# Mutating an antibody Fv against the Trp operon repressor

The target was the Trp operon repressor from Gammaproteobacteria.

Target sequence: MNTSSHFDQLITHLFSCQSEETLSVALQELLTPSEVTEISKRLQIFRLLEDGVPQREIAKQLGVGIATVTRGSRALKAKEGNE

Starting Fv, numbered sequentially along each chain: VH: QVQLVQSGAEVKKPGSSVKVSCKASGGNFSNYILGWVRQAPGQGLEWVGSVVPFPDYTNYARKFQGRVTITADKSSNIAYMELTSLRFEDTAVYYCARASNTYSRRKSGRLSWALDVWGQGTTVTVSS VL: QSALTQPPSASGSPGQSVTISCTGTYNKFGTPKAISWYQQHAGKVPKLMIFENDQRPSGVPDRFSGSKSGNTASLTVSGLQAEDEADYYCSSDSFFNIRFVFGGGTKLTVL

The predicted pose of the binder on its target:
């Protein structure tokens, strides 16, 4: 692990949050409102892709551009393609 | 040590409803993800639905959509599964089980869920 | 759909090895899902024996092993003992939706 990395420090900080309330506050202090929305919608994109919802329908349901859904689909395939 | 303790056996008539409880002990319930699994007599295991207690995110198997409601009460560490419009075919043992994420060092970053702690089961009998 | 198929029964004599197969549908991306295995003795609750295709939880003997090749996962029980007589279920999951699918189960008999 890159223990001196800024990412490792972020994970340690978030892990120290012992309640959903504290974690929510921490994320909202670290992220812009736009970033919060993007990350939240990325989770929904993954859920809908897992359920086999067509990408154009996902874009419509979530109010995002098709490019955003396509990026999510590529990311999901890269994660699930490893054996 | 985490344990899941379920409510006692129930006998119900067709068309009625049943609400099975599952209490977690030995841990903080808000950190649990719970699955509900049933088993009819002489039959296999069948997933009914899952819940994340906060913000009360749920998913149900398509077969049960519209008849099942799964809820969780963080303050009491109790989850509930309610099944309505009961039929004879709903006669089964209903289990709650904790879903834990899994990780293999030999696999690149892919996570999955497994049901690692099971309640004792609640027998629901639908009989006229 | 997304069914996991197991043989309804398997048998072996003490000391032998038995393999139980689990065949399933890939997700819509054509990638296989991680497979878990559960043991259930008659009248008892299920117990997790294998997760992530081939990993054993703490306390599960190493004579239980899992593998997966293509669309087929396998549970192998070596050094078969009388206590291994039980029903065995394979399962797959959906990580983001927290869904599960079980195979139909295999009754393992120790002769």
């Amino acid at each position: 692990m890159n223990t001196s990395s800024h990412f490792d420090q972020l994970i340690t900080h978030l892990f120290s949050c012992q309640s959903e309330e504290t974690l929510s506050v921490a994320l909202q202090e670290l992220l812009t409102p736009s970033e919060v929305t993007e990350i939240s919608k990325r989770l929904q994109i993954f859920r809908l892709l897992e359920d086999g919802v067509p990408q154009r329908e996902i874009a419509k349901q979530l109010g995002v551009g098709i490019a955003t859904v396509t990026r999510g689909s590529r990311a999901l395939k890269a994660k699930e393609g490893n054996e | 040590q985490v344990q899941l303790v379920q409510s006692g056996a129930e006998v119900k008539k067709p068309g009625s409803s049943v609400k099975v409880s599952c209490k977690a002990s030995g841990g903080n319930f808000s950190n649990y993800i719970l699955g509900w699994v049933r088993q009819a007599p002489g039959q296999g295991l069948e997933w009914v639905g899952s819940v994340v207690p906060f913000p009360d995110y749920t998913n149900y198997a398509r077969k049960f959509q519209g008849r099942v409601t799964i809820t969780a009460d963080k303050s009491s560490n109790i989850a509930y599964m309610e099944l309505t419009s009961l039929r004879f075919e709903d006669t089964a043992v209903y289990y709650c089980a904790r879903a834990s994420n899994t990780y293999s060092r030999r696999k690149s970053g892919r996570l999955s869920w497994a049901l690692d702690v099971w309640g004792q089961g609640t027998t629901v009998t639908v009989s006229s | 759909q997304s069914a996991l198929t197991q043989p309804p029964s398997a048998s072996g004599s003490p000391g032998q090895s038995v393999t139980i197969s689990c065949t399933g549908t890939y997700n819509k991306f054509g990638t296989p899902k991680a497979i878990s295995w559960y043991q259930q003795h008659a009248g008892k609750v299920p117990k997790l024996m294998i997760f992530e295709n081939d990993q054993r939880p703490s306390g599960v003997p190493d004579r239980f092993s899992g593998s997966k090749s293509g669309n087929t996962a396998s549970l192998t029980v070596s050094g078969l003992q009388a206590e291994d007589e039980a029903d065995y279920y394979c399962s797959s999951d959906s990580f983001f939706n927290i869904r599960f699918v079980f195979g139909g189960g295999t009754k393992l008999t120790v002769l």

All structures were modeled, and the binding effects estimated from them have not been tested by experiment.

## Round 1: light-chain F96Y

Light-chain Phe96, in CDR-L3, rested against target Leu43, Phe46, Arg47 and Glu50. With tyrosine there, the Fv was predicted to bind better and became the template, the design on which further mutations were made. Tyr96 kept those contacts and its backbone hydrogen bonds while also reaching target Leu76, suggesting that the longer aromatic side chain filled the site more fully.

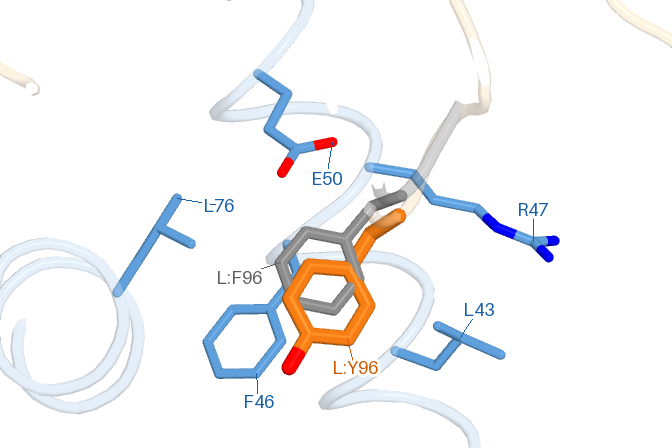
Light-chain F96Y is shown with the old side chain gray, the new one orange, and target Leu43, Phe46, Arg47, Glu50 and Leu76 blue. In every panel, a dashed line is a polar contact in that particular model; some don't hold up in repeat predictions, and the text doesn't count them.

## Round 2: heavy-chain Y57W and light-chain N97Q

Heavy-chain Tyr57, in CDR-H2, lay against target Arg47, while light-chain Asn97, in CDR-L3, hydrogen-bonded with target Arg47, Glu50 and Asp51. Enlarging both gave a variant predicted to bind far worse, and the template stood. The complex could not be modeled reliably, so contacts offered no explanation.

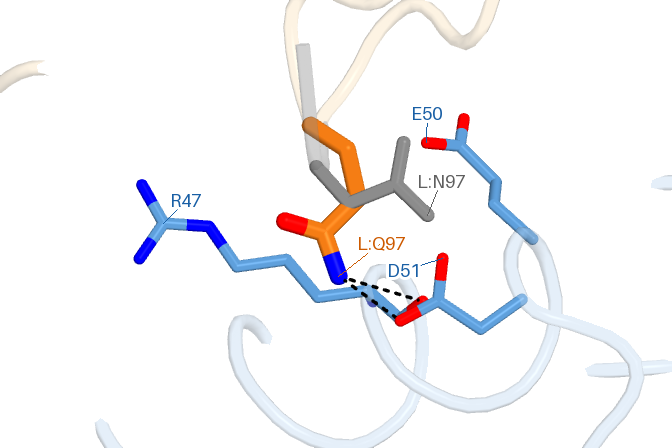
Light-chain N97Q is shown with target Arg47, Glu50 and Asp51.

## Round 3: light-chain F29N

Light-chain Phe29, in CDR-L1, only grazed target Gly52 and Lys77. The asparagine variant was predicted to bind better and was kept. Asn29 sat against target Gly52 and hydrogen-bonded to the backbone at Leu49 and Val53. A small amide apparently suited this exposed backbone well enough to outweigh a lost salt bridge between heavy-chain Lys74 and target Glu20.

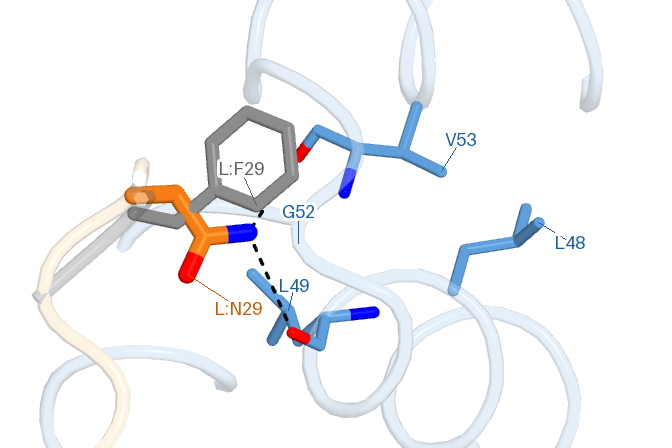
Light-chain F29N is shown with target Leu48, Leu49, Gly52 and Val53, the old binder overlaid on the new pose.

## Round 4: heavy-chain F54V and light-chain N29W

Valine replaced heavy-chain Phe54, a CDR-H2 contact of target Glu20, and tryptophan replaced the backbone-binding light-chain Asn29. Predicted to bind worse, the variant was dropped. Val54 scarcely reached Glu20. Trp29 met target Gly52 and Pro54 but gave up the bonds to Leu49 and Val53, and light-chain Asn27 lost its own bonds to the target backbone. Either mutation could have been responsible.

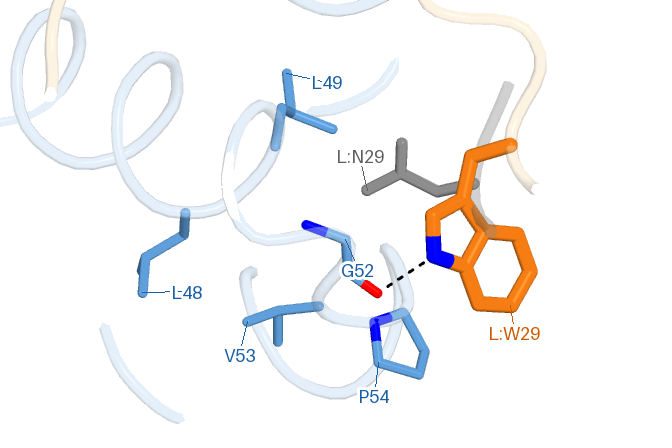
Light-chain N29W is shown with target Leu49, Gly52, Val53 and Pro54.

## Round 5: heavy-chain K107Q and light-chain N97D

Heavy-chain Lys107, in CDR-H3, had no stable contact, whereas the partners of light-chain Asn97 included target Asp51. The double mutant was predicted to bind worse and was discarded. Gln107 remained unengaged. Asp97 formed a salt bridge with target Arg47 but brought negative charge close to Asp51, and that repulsion may have dominated.

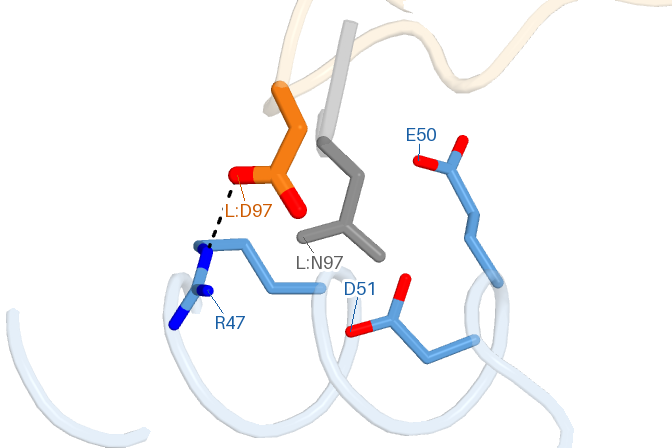
Light-chain N97D is shown with target Arg47, Glu50 and Asp51.

## Round 6: light-chain N29D

Light-chain Asn29, bonded to the target backbone at Leu49 and Val53, became aspartate. This Fv was predicted to bind worse, so asparagine stayed. The binder shifted, Asp29 lay against target Lys77, and light-chain positions 27 and 29 both lost their hold on the backbone. Aspartate resembles asparagine in shape but lacks a side-chain hydrogen-bond donor, the likely deficit.

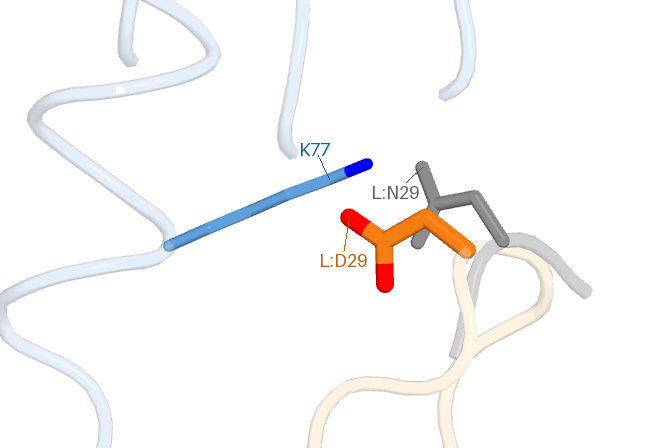
Light-chain N29D is shown with target Lys77, the old binder overlaid on the new pose.

## Round 7: heavy-chain Y57E

Glutamate replaced heavy-chain Tyr57, which leaned on target Arg47. The result was predicted to bind better and became the template. Glu57 formed a salt bridge with Arg47, suggesting that charge pairing served better here than an aromatic contact. Heavy-chain Arg110 also gained a main-chain hydrogen bond with target Lys79.

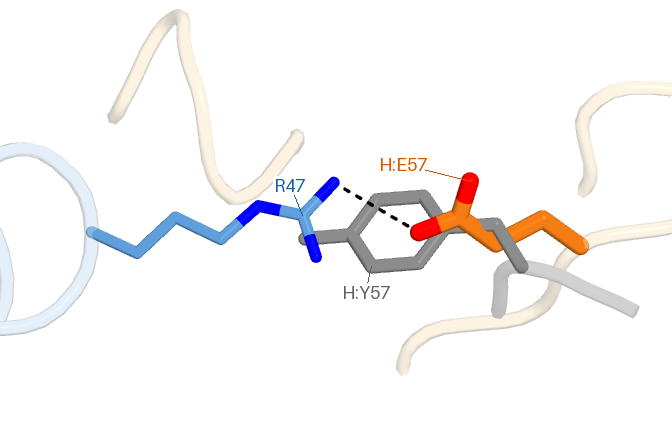
Heavy-chain Y57E is shown with target Arg47.

## Round 8: heavy-chain F54L

Heavy-chain Phe54, still against target Glu20, became leucine. The variant was predicted to bind about equally well and was not adopted. Leu54 only brushed Glu20, and heavy-chain Arg110 lost its new bond. The aromatic ring seemed to contribute little.

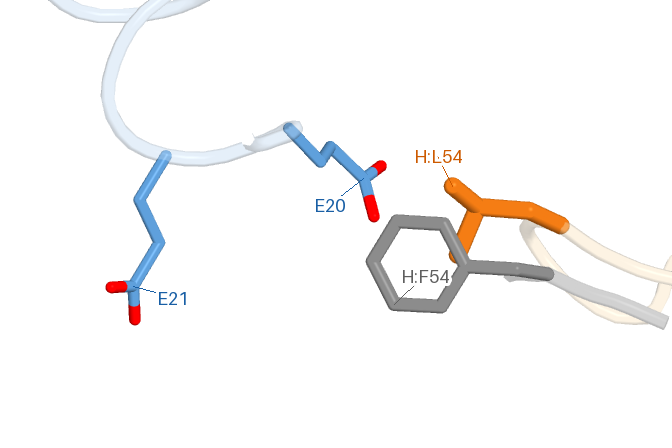
Heavy-chain F54L is shown with target Glu20 and Glu21.

## Round 9: heavy-chain F54R and light-chain T31I

Heavy-chain Phe54 touched target Glu20, and light-chain Thr31, in CDR-L1, touched target Leu49 and hydrogen-bonded to its backbone. With arginine and isoleucine in their places, the Fv was predicted to bind better, and both were carried forward. Arg54 lay against Glu20, while Ile31 met target Leu76 and Lys77. Complementary charge and added nonpolar contact were both plausible causes, but their shares could not be separated.

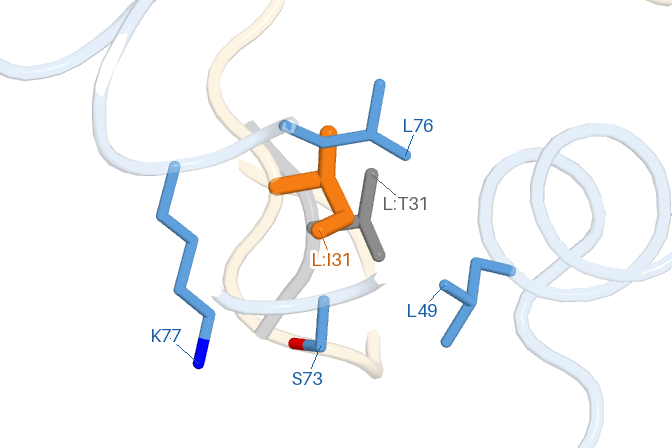
Light-chain T31I is shown with target Leu49, Ser73, Leu76 and Lys77.

## Round 10: heavy-chain R54N and light-chain N29Y

Heavy-chain Arg54 contacted target Glu20, and light-chain Asn29 still held the target backbone at Leu49 and Val53. The template remained, because the double mutant was predicted to bind worse. Asn54 hardly reached Glu20, and Tyr29 lay along target Gly52, Val53 and Pro54 without the amide's hydrogen bonds. As in round 4, a large ring may have been a poor substitute, though position 54 also changed.

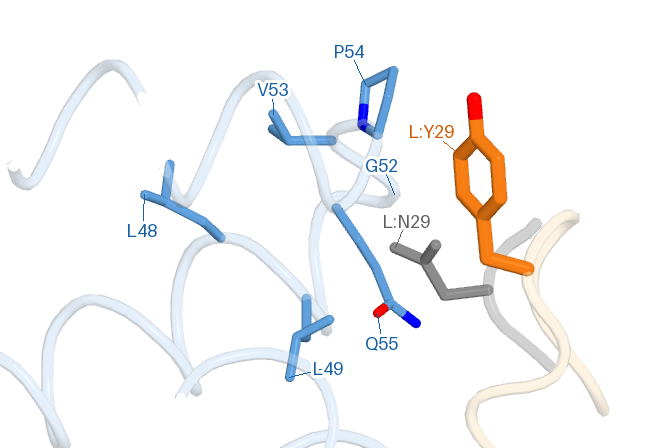
Light-chain N29Y is shown with target Leu49, Gly52, Val53 and Pro54.

## Round 11: light-chain N53D

Light-chain Asn53, in CDR-L2, made no lasting contact with the target. Aspartate left predicted binding essentially unchanged and was not kept. It found no steady partner either, which probably explained the indifference.

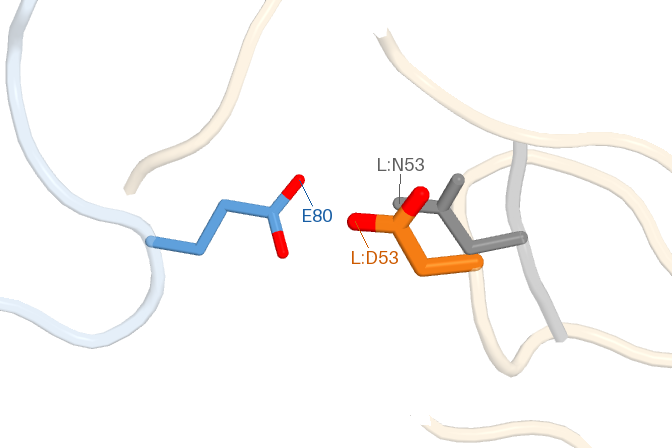
Light-chain N53D is shown with target Glu80.

## Round 12: light-chain S94G and N97T

In CDR-L3, light-chain Ser94 touched target Glu50, and the side chain of light-chain Asn97 hydrogen-bonded to target Asp51 and the Arg47 backbone. The double mutant was predicted to bind better and became the template. Gly94 made only faint contact. Thr97 stayed against Arg47, kept a backbone bond to Glu50 and added a side-chain bond to it. Its hydroxyl may have suited Glu50, or glycine may have eased the loop; neither mutation was tested alone.

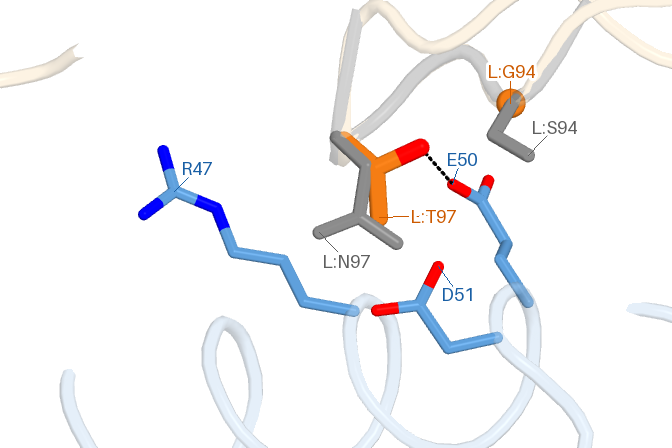
Light-chain N97T and S94G are shown with target Arg47, Glu50 and Asp51.

## Round 13: heavy-chain S108G

Heavy-chain Ser108, in CDR-H3, rested on target Lys79. The glycine variant was predicted to bind much as before, and serine was retained. Gly108 merely skimmed target Gly81, heavy-chain Arg110 lost target Glu50 and Leu76, and heavy-chain Arg54 lost its packing against target Glu20. The contacts did not explain why these losses cost so little.

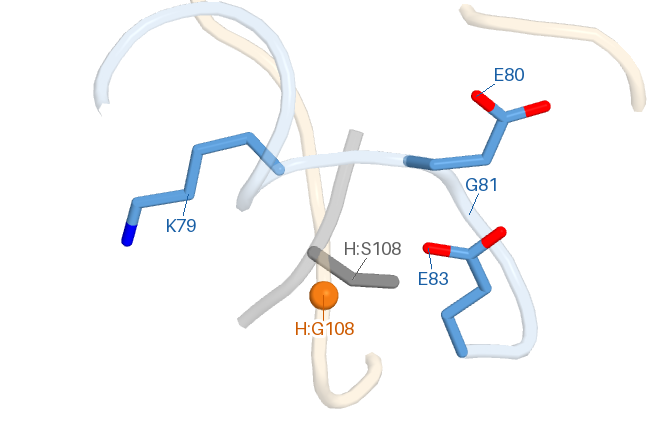
Heavy-chain S108G is shown with target Lys79, Glu80, Gly81 and Glu83.

## Round 14: light-chain Y26F

Light-chain Tyr26, in CDR-L1, had only marginal contact with target Glu80. Without its hydroxyl, the Fv was predicted to bind far worse, and the mutation was rejected. Phe26 had no stable partner, heavy-chain Arg110 left target Leu76, and heavy-chain Arg54 gained a salt bridge with target Glu21. These changes did not account for so large a penalty.

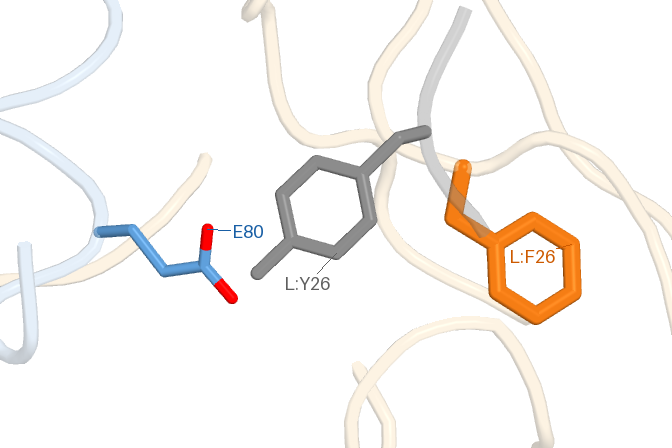
Light-chain Y26F is shown with target Glu80.

## Round 15: heavy-chain K107Q

Heavy-chain Lys107, now just within reach of target Lys79, became glutamine. Predicted binding was about the same, and the template stood. Gln107 kept that glancing contact. Although the template had changed since round 5, this pointed to light-chain N97D as the cause of that setback.

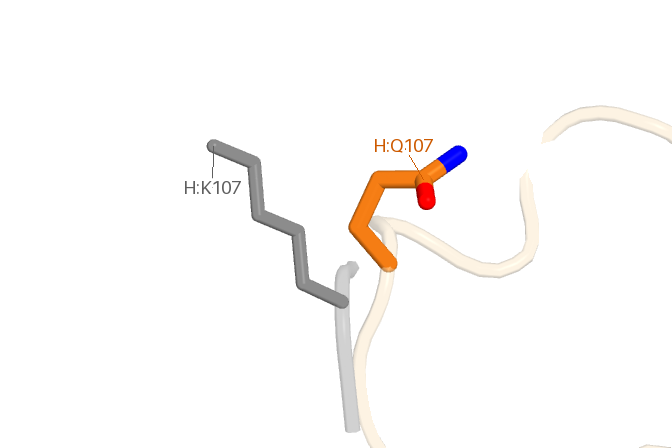
Heavy-chain K107Q is shown with no target residue near enough to draw.

## Round 16: heavy-chain S108G and light-chain R99E

Heavy-chain Ser108 touched target Lys79, and light-chain Arg99, in CDR-L3, formed a salt bridge with target Asp51. Mutating both produced an Fv predicted to bind far worse, which was set aside. Gly108 grazed Lys79, while Glu99 placed a negative charge beside Asp51. Since S108G alone had been neutral, turning attraction into repulsion was the likely cause.

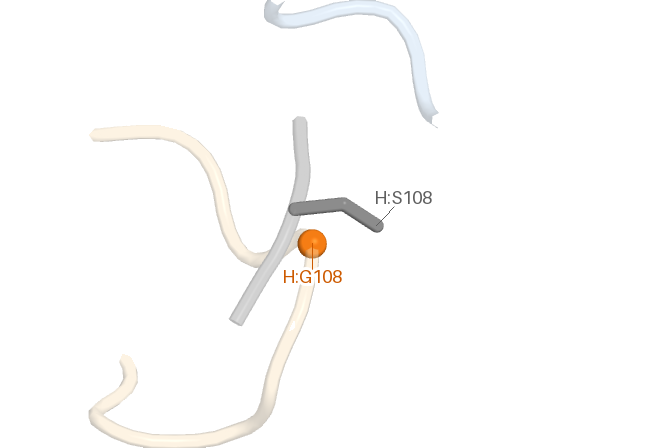
Heavy-chain S108G is shown with the old binder overlaid on the new pose and no target residue near enough to draw.

## The resulting design

The round 12 template was the best overall and was predicted to bind far better than the starting Fv. It carried heavy-chain F54R and Y57E with light-chain F29N, T31I, S94G, F96Y and N97T.

Final sequence: VH: QVQLVQSGAEVKKPGSSVKVSCKASGGNFSNYILGWVRQAPGQGLEWVGSVVPRPDETNYARKFQGRVTITADKSSNIAYMELTSLRFEDTAVYYCARASNTYSRRKSGRLSWALDVWGQGTTVTVSS VL: QSALTQPPSASGSPGQSVTISCTGTYNKNGIPKAISWYQQHAGKVPKLMIFENDQRPSGVPDRFSGSKSGNTASLTVSGLQAEDEADYYCSSDGFYTIRFVFGGGTKLTVL

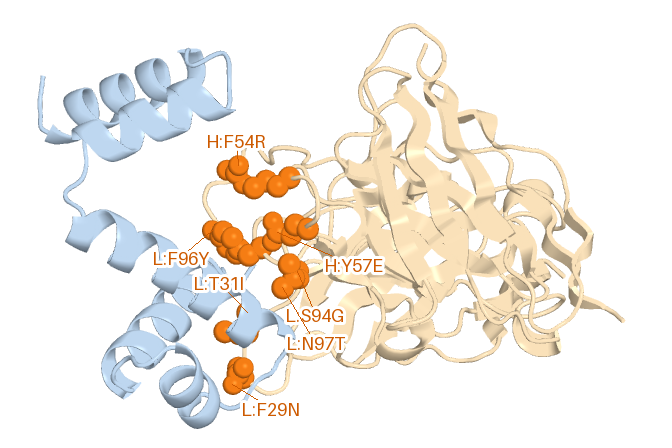
The final complex is shown with the target pale blue, the binder pale orange and the mutated side chains as orange spheres.

## What the target wants from a binder

The predictions favored a light-chain grip on the target from Leu43 to Val53, extending to Leu76 and Lys77. On the light chain, this meant tyrosine at 96 against the helix, small amides at 27 and 29 bonded to the target backbone, and a positive charge at 99 facing target Asp51. Nonpolar Ile31 and the compact Gly94 and Thr97 were also favored there, though only within paired mutations.

On the heavy chain, the models favored an acid at 57 opposite target Arg47 and, less certainly, arginine at 54, which formed a salt bridge with target Glu20 in the final model. Positions 107 and 108 tolerated the changes tried.

On the light chain, the predictions argued against acids at 97 or 99, near target Asp51, against aspartate and probably large rings at 29, and against removing the Tyr26 hydroxyl, however slight its visible contact.